Substitutions in an antibody Fv against an Asp23/Gls24 family protein

The target is an Asp23/Gls24 family envelope stress response protein from Bacillota, or possibly one domain of it: MIIKKTTALGDIAVNESVIAKAIIKSALEAGDRIFPATEKGKIIGTYKKIGTGDLSGHFEFEETGNKYKIVFYTVIIFGSSIKSVTETVLDELQNKMQTMFPEYGGELILKIVGVKSKNVAERNIEVKREYEPAG

The starting Fv, numbered sequentially along its heavy (H:) and light (L:) chains, is: VH: EVQLVESGGGLVQPGGSLRLSCAASGFTLEEYFIHWVRQAPGKGLEWVASILPDLDLKSYADSVKGRFTISADTSKNTAYLQMNSLRAEDTAVYYCAREHDRKKGGSGALDYWGQGTLVTVSS VL: DIQMTQSPSSLSASVGDRVTITCRASQSIYNFLAWYQQKPGKAPKLLIYSASTLQSGVPSRFSGSRSGTDFTLTISSLQPEDFATYYCQQSLGSLGRFTFGQGTKVEIK

Predicted starting complex, target first:
């Protein structure tokens, strides 16, 4: 499905799969330490193997004015530095979004819904990144 | 050294088709926006289309939407512009250009250009 | 669409002259503006990006400035190799939707 929005800066047509691909490619920078998940903590696969269709319905993208919001859900491997993993992913995602939409501010919310060792232990950790338009 | 080389231009009748190629070297094409910009004889520069191959993200000027298709083959480090239903007003030199990487302080400027390939649409 | 209005359309100048070219955006584009030089039969060459930052290898006689939506390219002392056409370009547009000014031809007097 194509998501189309009219903004003060003109018409923008963004396919949901473009945002899903940005998430997948950004998360790959953290290697095998992070997994795509549903909101309820079910691991969907690995970022290395899933496609954009597998992530459909498991992230949120909203645009209001000149700001976008992305929310996505992850499970992180036990023993990983949450700070290191989330900074790696969010830095790359912010860079990709600013490349596409330099005139927009952004809000990126990475939700850690579990920690994995042999099994997934439930968690409820939110890591939020906000920034102004590039410029 | 960064280079972009266009090919595929030529003479074509109205309603015809051409495919332009933009072969990149010295950088990984997948990571950059690649643009096509055209210049009609004696006229200024006109943006035509762009692609970010990393995300398969494409955009087109209104004047070519529905007729032109931009694509990339990352294994060949090459971008393409498929031009269908060509009209006389599409006659121009077509340049491909690389958008400067925003991670390196870029601002969307086009830092490297090819030499251009001429497309002439005439009866 | 963001329109870029460039002036003058042409000018005549002598070697050593100070040359000023102006570009106005139809809305705020912050510092997302680039300047290009194009010689006959050649591709454009990037001179300035982010309104005022000189591209590597460009002589220091070129400079750019911004006042609101008005942008200026200045050549402090014109050289023989500077006779060319100059274009401004907004680089703010989402998804790479750029627009160019109409161009300014700088000719030898």
């Amino acid at each position: 499905m194509i998501i189309k929005k009219t903004t003060a800066l003109g018409d923008i047509a963004v396919n949901e799969s473009v945002i899903a691909k940005a998430i997948i490619k950004s998360a790959l920078e953290a290697g095998d330490r992070i997994f795509p998940a549903t909101e309820k903590g079910k691991i969907i696969g690995t970022y290395k193997k899933i496609g954009t269709g597998d992530l459909s319905g498991h992230f949120e993208f909203e645009e209001t004015g000149n700001k976008y919001k992305i929310v996505f859900y992850t499970v992180i491997i036990f023993g990983s530095s949450i700070k290191s993993v989330t900074e790696t992913v969010l830095d790359e995602l912010q860079n990709k979004m600013q490349t596409m939409f330099p005139e927009y501010g952004g809000e990126l919310i990475l939700k850690i819904v579990g920690v994995k060792s042999k099994n997934v232990a439930e968690r409820n950790i939110e890591v939020k990144r906000e920034y102004e338009p590039a410029g | 050294e960064v280079q972009l080389v266009e090919s595929g231009g030529g003479l074509v009748q109205p309603g015809g088709s051409l495919r332009l190629s933009c072969a990149a070297s010295g950088f990984t094409l997948e990571e950059y926006f690649i643009h096509w910009v055209r210049q009609a004889p004696g006229k200024g520069l006109e943006w035509v289309a762009s692609i970010l191959p990393d995300l398969d993200l494409k955009s087109y000027a209104d004047s070519v939407k529905g007729r032109f298709t931009i694509s990339a083959d990352t294994s060949k480090n090459t971008a393409y512009l498929q031009m269908n239903s060509l009209r006389a007003e599409d006659t121009a030199v077509y340049y491909c250009a690389r958008e400067h990487d925003r991670k390196k302080g870029g601002s969307g400027a086009l830092d490297y250009w090819g030499q251009g390939t001429l497309v002439t649409v005439s009866s | 669409d963001i329109q870029m209005t460039q002036s003058p359309s042409s000018l005549s100048a002598s070697v050593g002259d100070r040359v000023t070219i102006t570009c106005r955006a139809s809305q705020s584009i912050y510092n997302f503006l680039a300047w290009y030089q194009q010689k006959p039969g050649k591709a454009p060459k990037l001179l300035i990006y982010s309104a005022s930052t000189l591209q590597s290898g460009v002589p220091s006689r070129f400079s750019g400035s911004r006042s609101g939506t008005d942008f200026t390219l200045t050549i402090s002392s014109l050289q023989p190799e500077d006779f060319a056409t100059y274009y401004c370009q907004q680089s703010l547009g989402s998804l790479g939707r750029f627009t160019f000014g109409q161009g300014t031809k700088v000719e030898i007097k």

All structures here are computed, and every outcome is a prediction drawn from the modelled interface, not a measurement.

The first mutant is H:Lys103Ser, in CDR-H3, where the lysine rests against target Asn95. The interface after this substitution is plausibly less stable than in the starting design, which remains the reference. The mutant cannot be placed on the target with confidence. Serine is probably too short to reach the helix that the lysine touches.

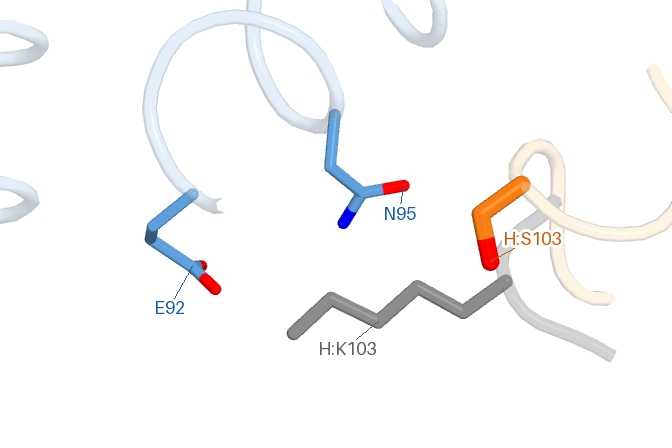
H:Lys103Ser is overlaid on the reference pose near target Glu92 and Asn95, with the old side chain gray, the new one orange and the target blue. The close-ups each come from a single predicted structure, whose polar contacts are dashed; the text counts only contacts that most of the models share.

H:Ala109Glu changes a CDR-H3 residue that has no steady contact with the target. Afterwards the binder is predicted to hold on far more tightly, and this mutant becomes the reference. The glutamate makes no steady contact either, but H:Arg102 gains a hydrogen bond to the backbone of target Gln98, and the backbone of H:Lys103 gains one to target Asn95. The effect seems indirect, perhaps through a better-positioned loop.

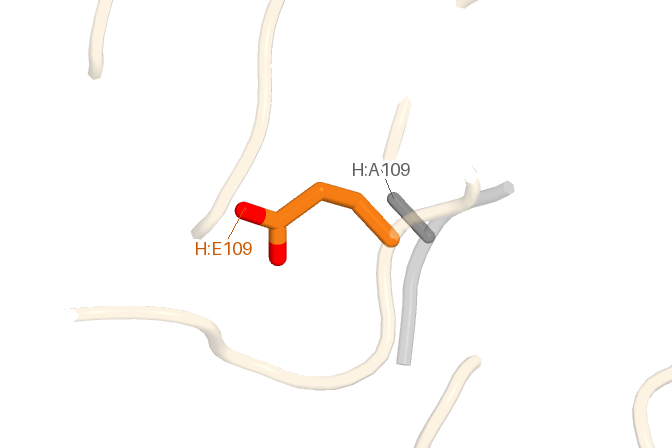
H:Ala109Glu is shown with no target residue close enough to draw.

H:Phe33Tyr + L:Leu95Ser alters CDR-H1 and CDR-L3. The phenylalanine packs against target Thr99, while the leucine lies against target Phe101 and shares a backbone hydrogen bond with Met100. In simulations this mutant is predicted to bind far less favorably than the reference, and it is dropped. No reliable pose emerges. Both substitutions put a hydroxyl into a nonpolar contact, which may be costly, but their effects cannot be separated.

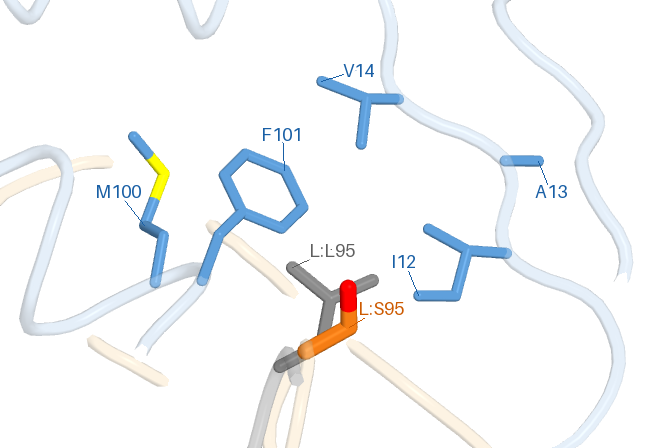
L:Leu95Ser is shown near target Ile12, Val14, Met100 and Phe101.

In L:Tyr30Ser + L:Gly93Pro, the original CDR-L1 tyrosine grazes target Pro133, and the CDR-L3 glycine brushes target Leu9, Pro102 and Glu103. Engineered into the reference, the pair is predicted to loosen binding, so it is set aside. The serine has no steady contact, the proline packs against target Pro102, and the pose shifts. H:Asp54 gains a backbone hydrogen bond to target Lys25, but both recently gained CDR-H3 hydrogen bonds disappear, as does a salt bridge from H:Lys103 to target Glu92. The shift seems to cost more than it brings.

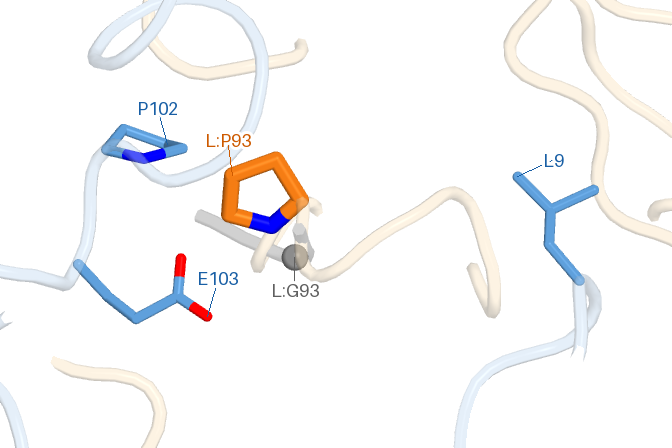
L:Gly93Pro is shown beside target Leu9, Pro102 and Glu103.

Next comes H:Arg102Phe + L:Ser94Asp. The arginine packs against target Gln98, Thr99 and Pro102 and bonds to the Gln98 backbone. The serine, in CDR-L3, touches target Phe101 and hydrogen-bonds to Glu103 through both side chain and backbone. As a result of the pair, predicted affinity falls sharply, and the reference stands. The modelled pose is uncertain. Phenylalanine cannot supply the arginine's hydrogen bond, and aspartate would bring a negative charge up to target Glu103, so either could be responsible.

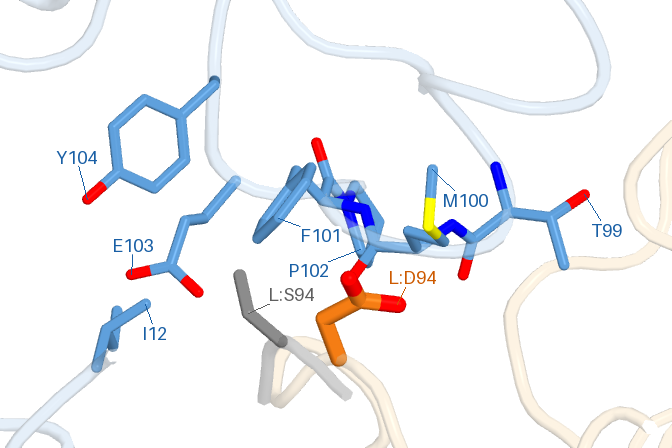
L:Ser94Asp is overlaid on the reference pose near target Phe101, Pro102 and Glu103.

L:Gly93Val acts alone on the glycine that skims target Leu9, Pro102 and Glu103. Computed binding drops steeply, and valine is not kept. No convincing pose is found. Together with the proline mutant, this suggests that the loop needs glycine's small size or its freedom of backbone angles.

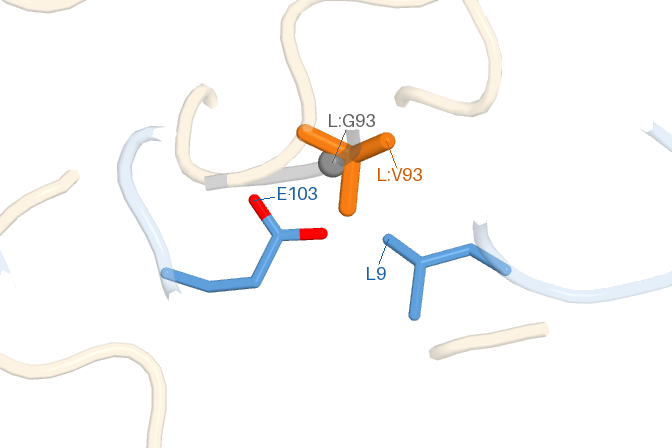
L:Gly93Val is shown beside target Leu9 and Glu103.

H:Asp54Glu + H:Leu55Tyr changes two neighbors in CDR-H2. The aspartate forms salt bridges with target Lys25 and Lys96, and the leucine packs against target Lys21, Ala22, Lys96 and Met100. The resulting interface is plausibly more stable, and this mutant becomes the reference. The glutamate keeps only the Lys25 salt bridge, but also packs against that lysine and makes a backbone hydrogen bond to target Lys21. The tyrosine covers target Val18, Lys21 and Ala22. A closer fit along this helix may outweigh the losses, which include the salt bridge from H:Glu30 to target Lys25 and the CDR-H3 hydrogen bonds to target Gln98 and Asn95. Neither substitution can be credited alone.

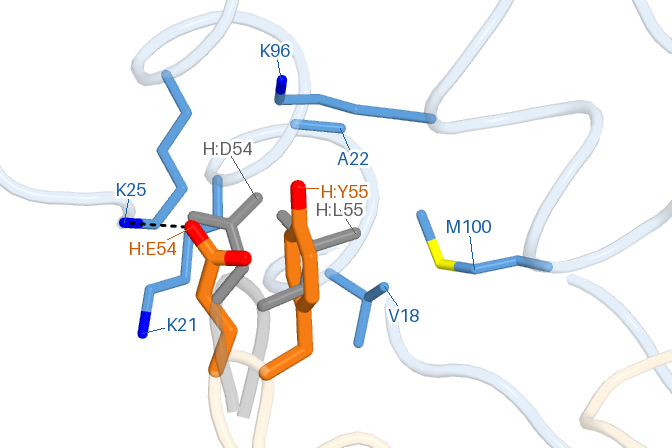
H:Asp54Glu + H:Leu55Tyr is shown against target Val18, Lys21, Ala22, Lys25, Lys96 and Met100.

L:Asn31Leu + L:Phe98Leu replaces residues in CDR-L1 and CDR-L3 that have no steady target contact. The binder is expected to hold on about as tightly as the reference, which is retained. L:Leu31 reaches target Gly135, while L:Leu98 makes no lasting contact. Touching a terminal glycine probably buries too little surface to matter.

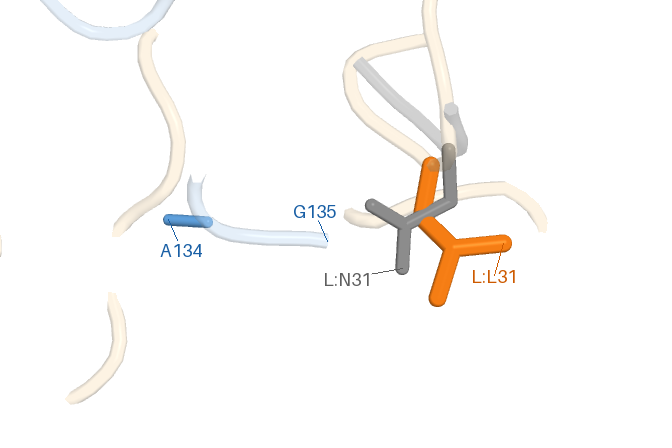
L:Asn31Leu is shown near target Ala134 and Gly135.

In L:Tyr30Trp + L:Arg97Ser, the outgoing tyrosine rests on target Pro133, and the CDR-L3 arginine lightly touches target Asp11 and Ile12. The simulated mutant is expected to bind much less favorably and is discarded. Its placement on the target is unreliable. The arginine might support its loop or complement the acidic Asp11, but such slight contacts do not explain so large a change.

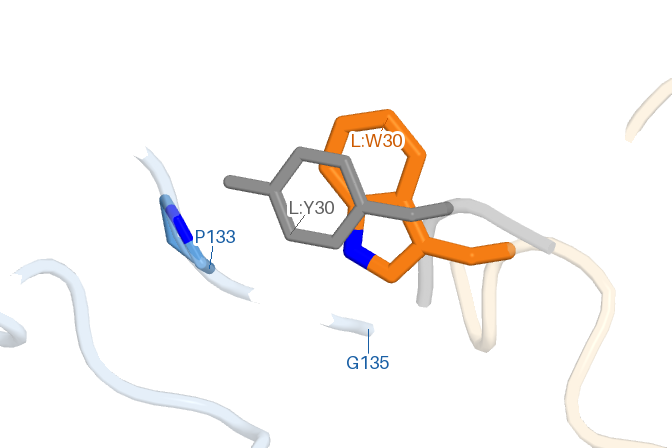
L:Tyr30Trp is shown near target Pro133 and Gly135.

H:Gly106Pro changes a CDR-H3 glycine with no steady hold on the target. It is predicted to loosen binding greatly, so the glycine stays. The complex no longer models with confidence. Proline restricts the backbone and may prevent the loop shape that presents H:Arg102 and H:Lys103.

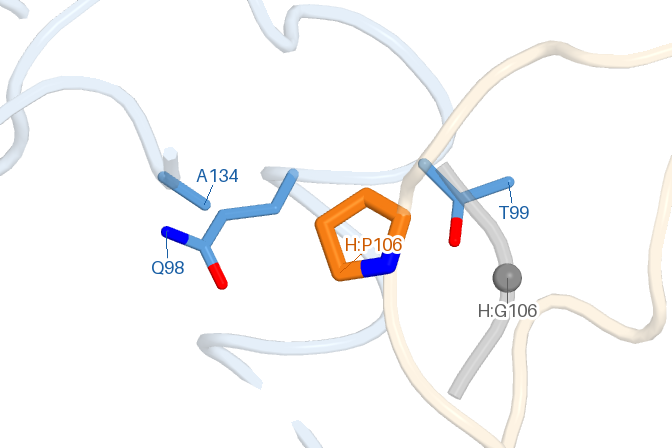
H:Gly106Pro is overlaid on the reference pose near target Gln98, Thr99 and Ala134.

H:Tyr55Arg + L:Phe32Tyr replaces two aromatic residues. The tyrosine covers target Val18, Lys21 and Ala22, and the CDR-L1 phenylalanine meets target Pro102, Ala134 and Gly135. Predicted affinity decreases markedly, leaving the reference unchanged. There is no dependable pose to inspect. Arginine would place positive charge among the target's lysines, and the new hydroxyl at L:32 may suit its nonpolar surroundings poorly.

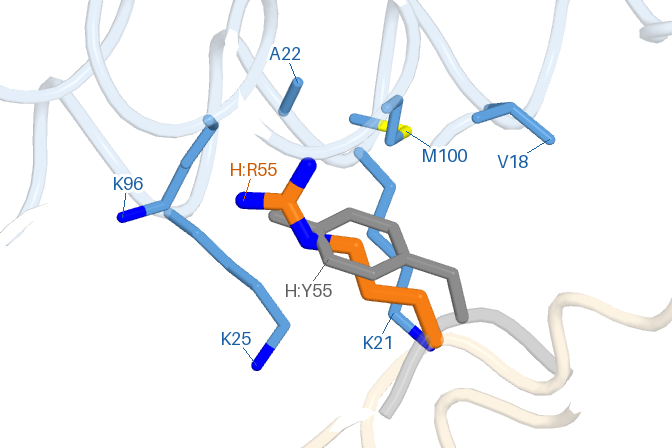
H:Tyr55Arg is overlaid on the reference pose near target Val18, Lys21, Ala22 and Lys25.

L:Phe32Met + L:Phe98Thr changes that same phenylalanine beside target Pro102, Ala134 and Gly135, along with one that has no steady contact. Modelled binding rises, and the pair enters the reference. The methionine keeps target Pro102 and Ala134 but loses Gly135, and the threonine stays out of steady contact. H:Arg102 trades its packing on target Pro102 for Gln98. A flexible nonpolar chain may fit better at L:32, although the contacts do not clearly account for the gain and either substitution could contribute.

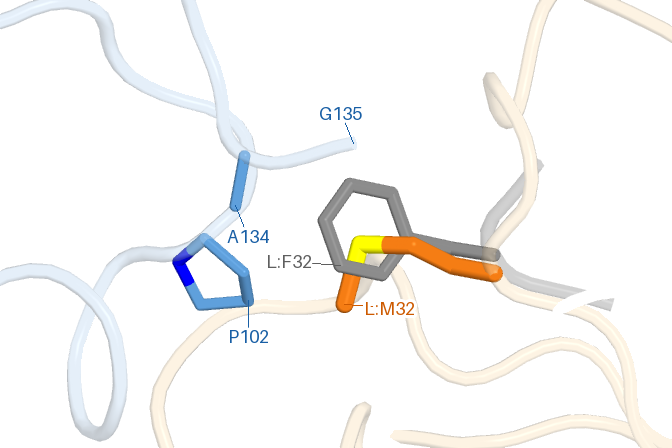
L:Phe32Met is shown beside target Pro102, Ala134 and Gly135.

L:Gln27Leu + L:Tyr30Trp lies within CDR-L1, where the glutamine has no steady contact and the tyrosine sits on target Pro133. The interface is plausibly as stable as before, and the reference is kept. The leucine grazes target Ala8 and Leu9, and the tryptophan only brushes Pro133. Elsewhere, H:Lys65 forms a salt bridge with target Asp11, L:Ile2 shares a backbone hydrogen bond with target Ala8, and L:Leu92 meets target Leu9, all without net benefit. Since tryptophan is tolerated here, L:Arg97Ser becomes the likelier cause of the earlier loss, though the background differs.

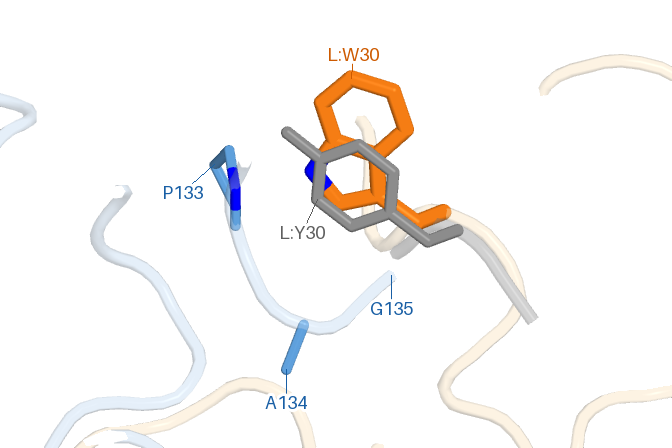
L:Tyr30Trp is shown near target Pro133, Ala134 and Gly135.

L:Leu92Thr + L:Leu95Phe replaces two CDR-L3 leucines. The first packs against target Pro102 and Glu103, the second against target Ile12 and Phe101, and their backbones bond to target Glu103 and Met100, respectively. The binder is predicted to hold on more loosely, so both leucines stay. The backbone bonds survive, but the threonine loses its packing and the phenylalanine exchanges target Ile12 for Val14. H:Arg102 regains target Pro102. Poorer side-chain fit is the likely cost.

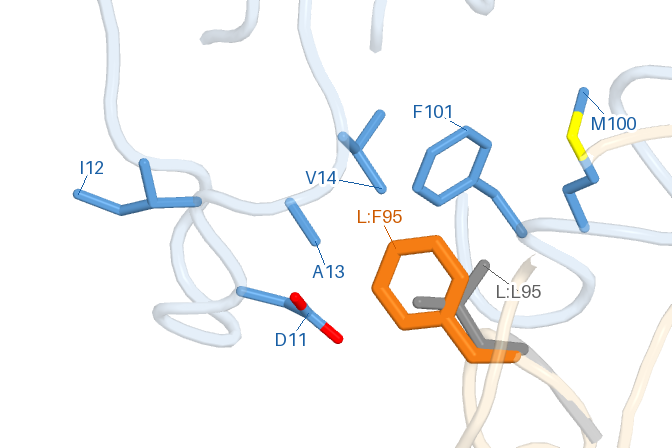
L:Leu95Phe is shown near target Ile12, Val14, Met100 and Phe101.

L:Tyr30His + L:Leu95Arg again changes the tyrosine on target Pro133 and the leucine against target Ile12 and Phe101. In simulations of the complex, this mutant is predicted to bind less favorably than the reference, and it is not adopted. The histidine moves to target Gly135, while the arginine keeps Ile12 and the Met100 backbone bond but loses Phe101. H:Leu52 gains target Met100, and H:Leu57 loses target Val18. Leucine appears to fit this nonpolar site better than serine, phenylalanine or arginine, though each comes with a second substitution.

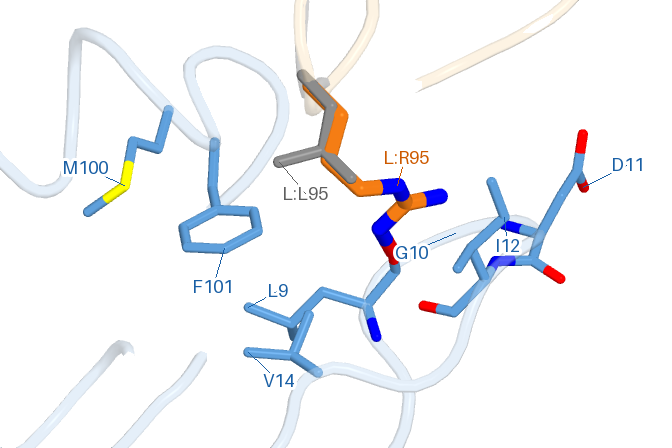
L:Leu95Arg is shown near target Ile12, Val14, Met100 and Phe101.

H:Gly108Tyr puts a ring on a CDR-H3 position that lacks steady target contact. Built into the reference, it loosens predicted binding and is left out. The tyrosine packs against target Gln98 and Pro102 and bonds to the Gln98 backbone, but L:Leu92 loses its backbone hydrogen bond to target Glu103. The added bulk may disturb the neighboring light-chain contact.

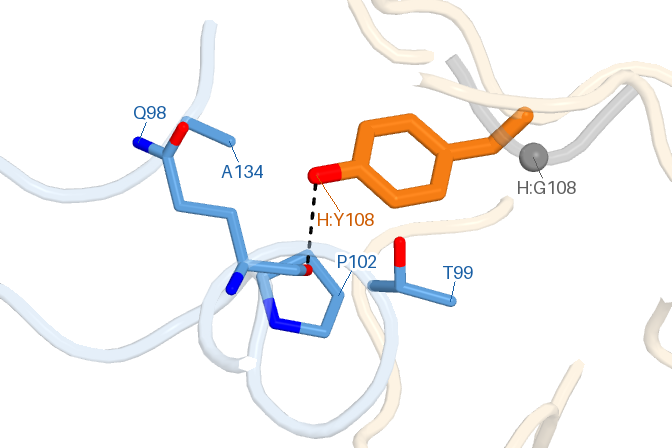
H:Gly108Tyr is shown near target Gln98, Thr99, Pro102 and Ala134.

In H:Glu54Asp + H:Arg102Gln, the outgoing glutamate packs and pairs with target Lys25 and makes a backbone bond to Lys21, while the arginine lies against target Gln98 and Thr99. Computed affinity decreases, and the reference stands. The aspartate keeps both polar interactions but loses the packing, and the glutamine only skims target Asn95 and Thr99. H:Leu52 gains target Met100, and H:Lys103 recovers its backbone bond to target Asn95. These gains apparently fail to offset the shorter reach of the two side chains.

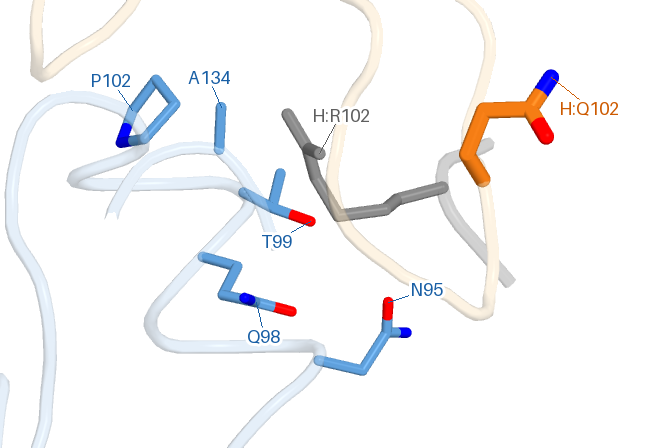
H:Arg102Gln is shown near target Asn95, Gln98, Thr99 and Pro102.

The best design overall carries H:Asp54Glu + H:Leu55Tyr + H:Ala109Glu + L:Phe32Met + L:Phe98Thr. It has a confidently modelled interface and is predicted to bind far better than the starting Fv.

Its sequence is: VH: EVQLVESGGGLVQPGGSLRLSCAASGFTLEEYFIHWVRQAPGKGLEWVASILPEYDLKSYADSVKGRFTISADTSKNTAYLQMNSLRAEDTAVYYCAREHDRKKGGSGELDYWGQGTLVTVSS VL: DIQMTQSPSSLSASVGDRVTITCRASQSIYNMLAWYQQKPGKAPKLLIYSASTLQSGVPSRFSGSRSGTDFTLTISSLQPEDFATYYCQQSLGSLGRTTFGQGTKVEIK

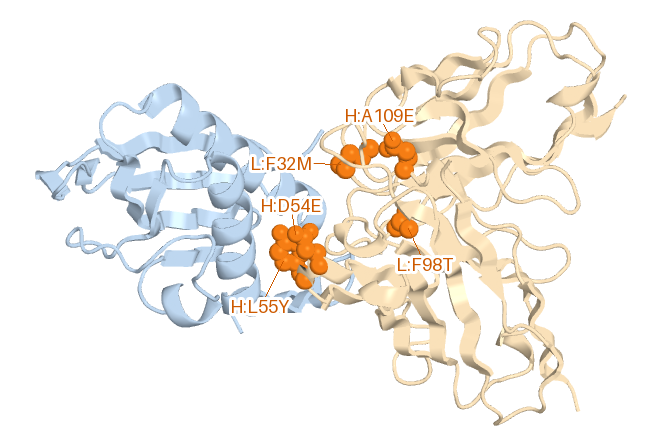
The final complex is shown with the target pale blue, the binder pale orange and the side chains that differ from the start as orange spheres.

Against this target, the predictions favor an acidic side chain at H:54 for target Lys25, with glutamate adding packing, and uncharged bulk at H:55 and H:57 over target Val18, Ala22 and Met100. Along the other helix, they favor phenylalanine at H:33 against target Thr99, and long basic side chains at H:102 and H:103 to reach target Gln98, Thr99, Asn95 and Glu92. Glutamate at H:109 gives the one large predicted gain, apparently without touching the target.

In the light chain, they favor leucines at L:92 and L:95 and serine at L:94, which grip target Ile12 and the Met100 to Glu103 stretch through packing and hydrogen bonds. Methionine suits L:32 beside target Pro102 and Ala134, and arginine is best kept at L:97. Many of these preferences rest on paired substitutions and remain tentative. The predictions argue against shortening H:Lys103, against added bulk or rigidity at L:Gly93, H:Gly106 and H:Gly108, and, less directly, against polar groups in nonpolar contacts or like charges near the target's lysines and Glu103. Extra contacts at the rim bring no predicted gain in these mutants.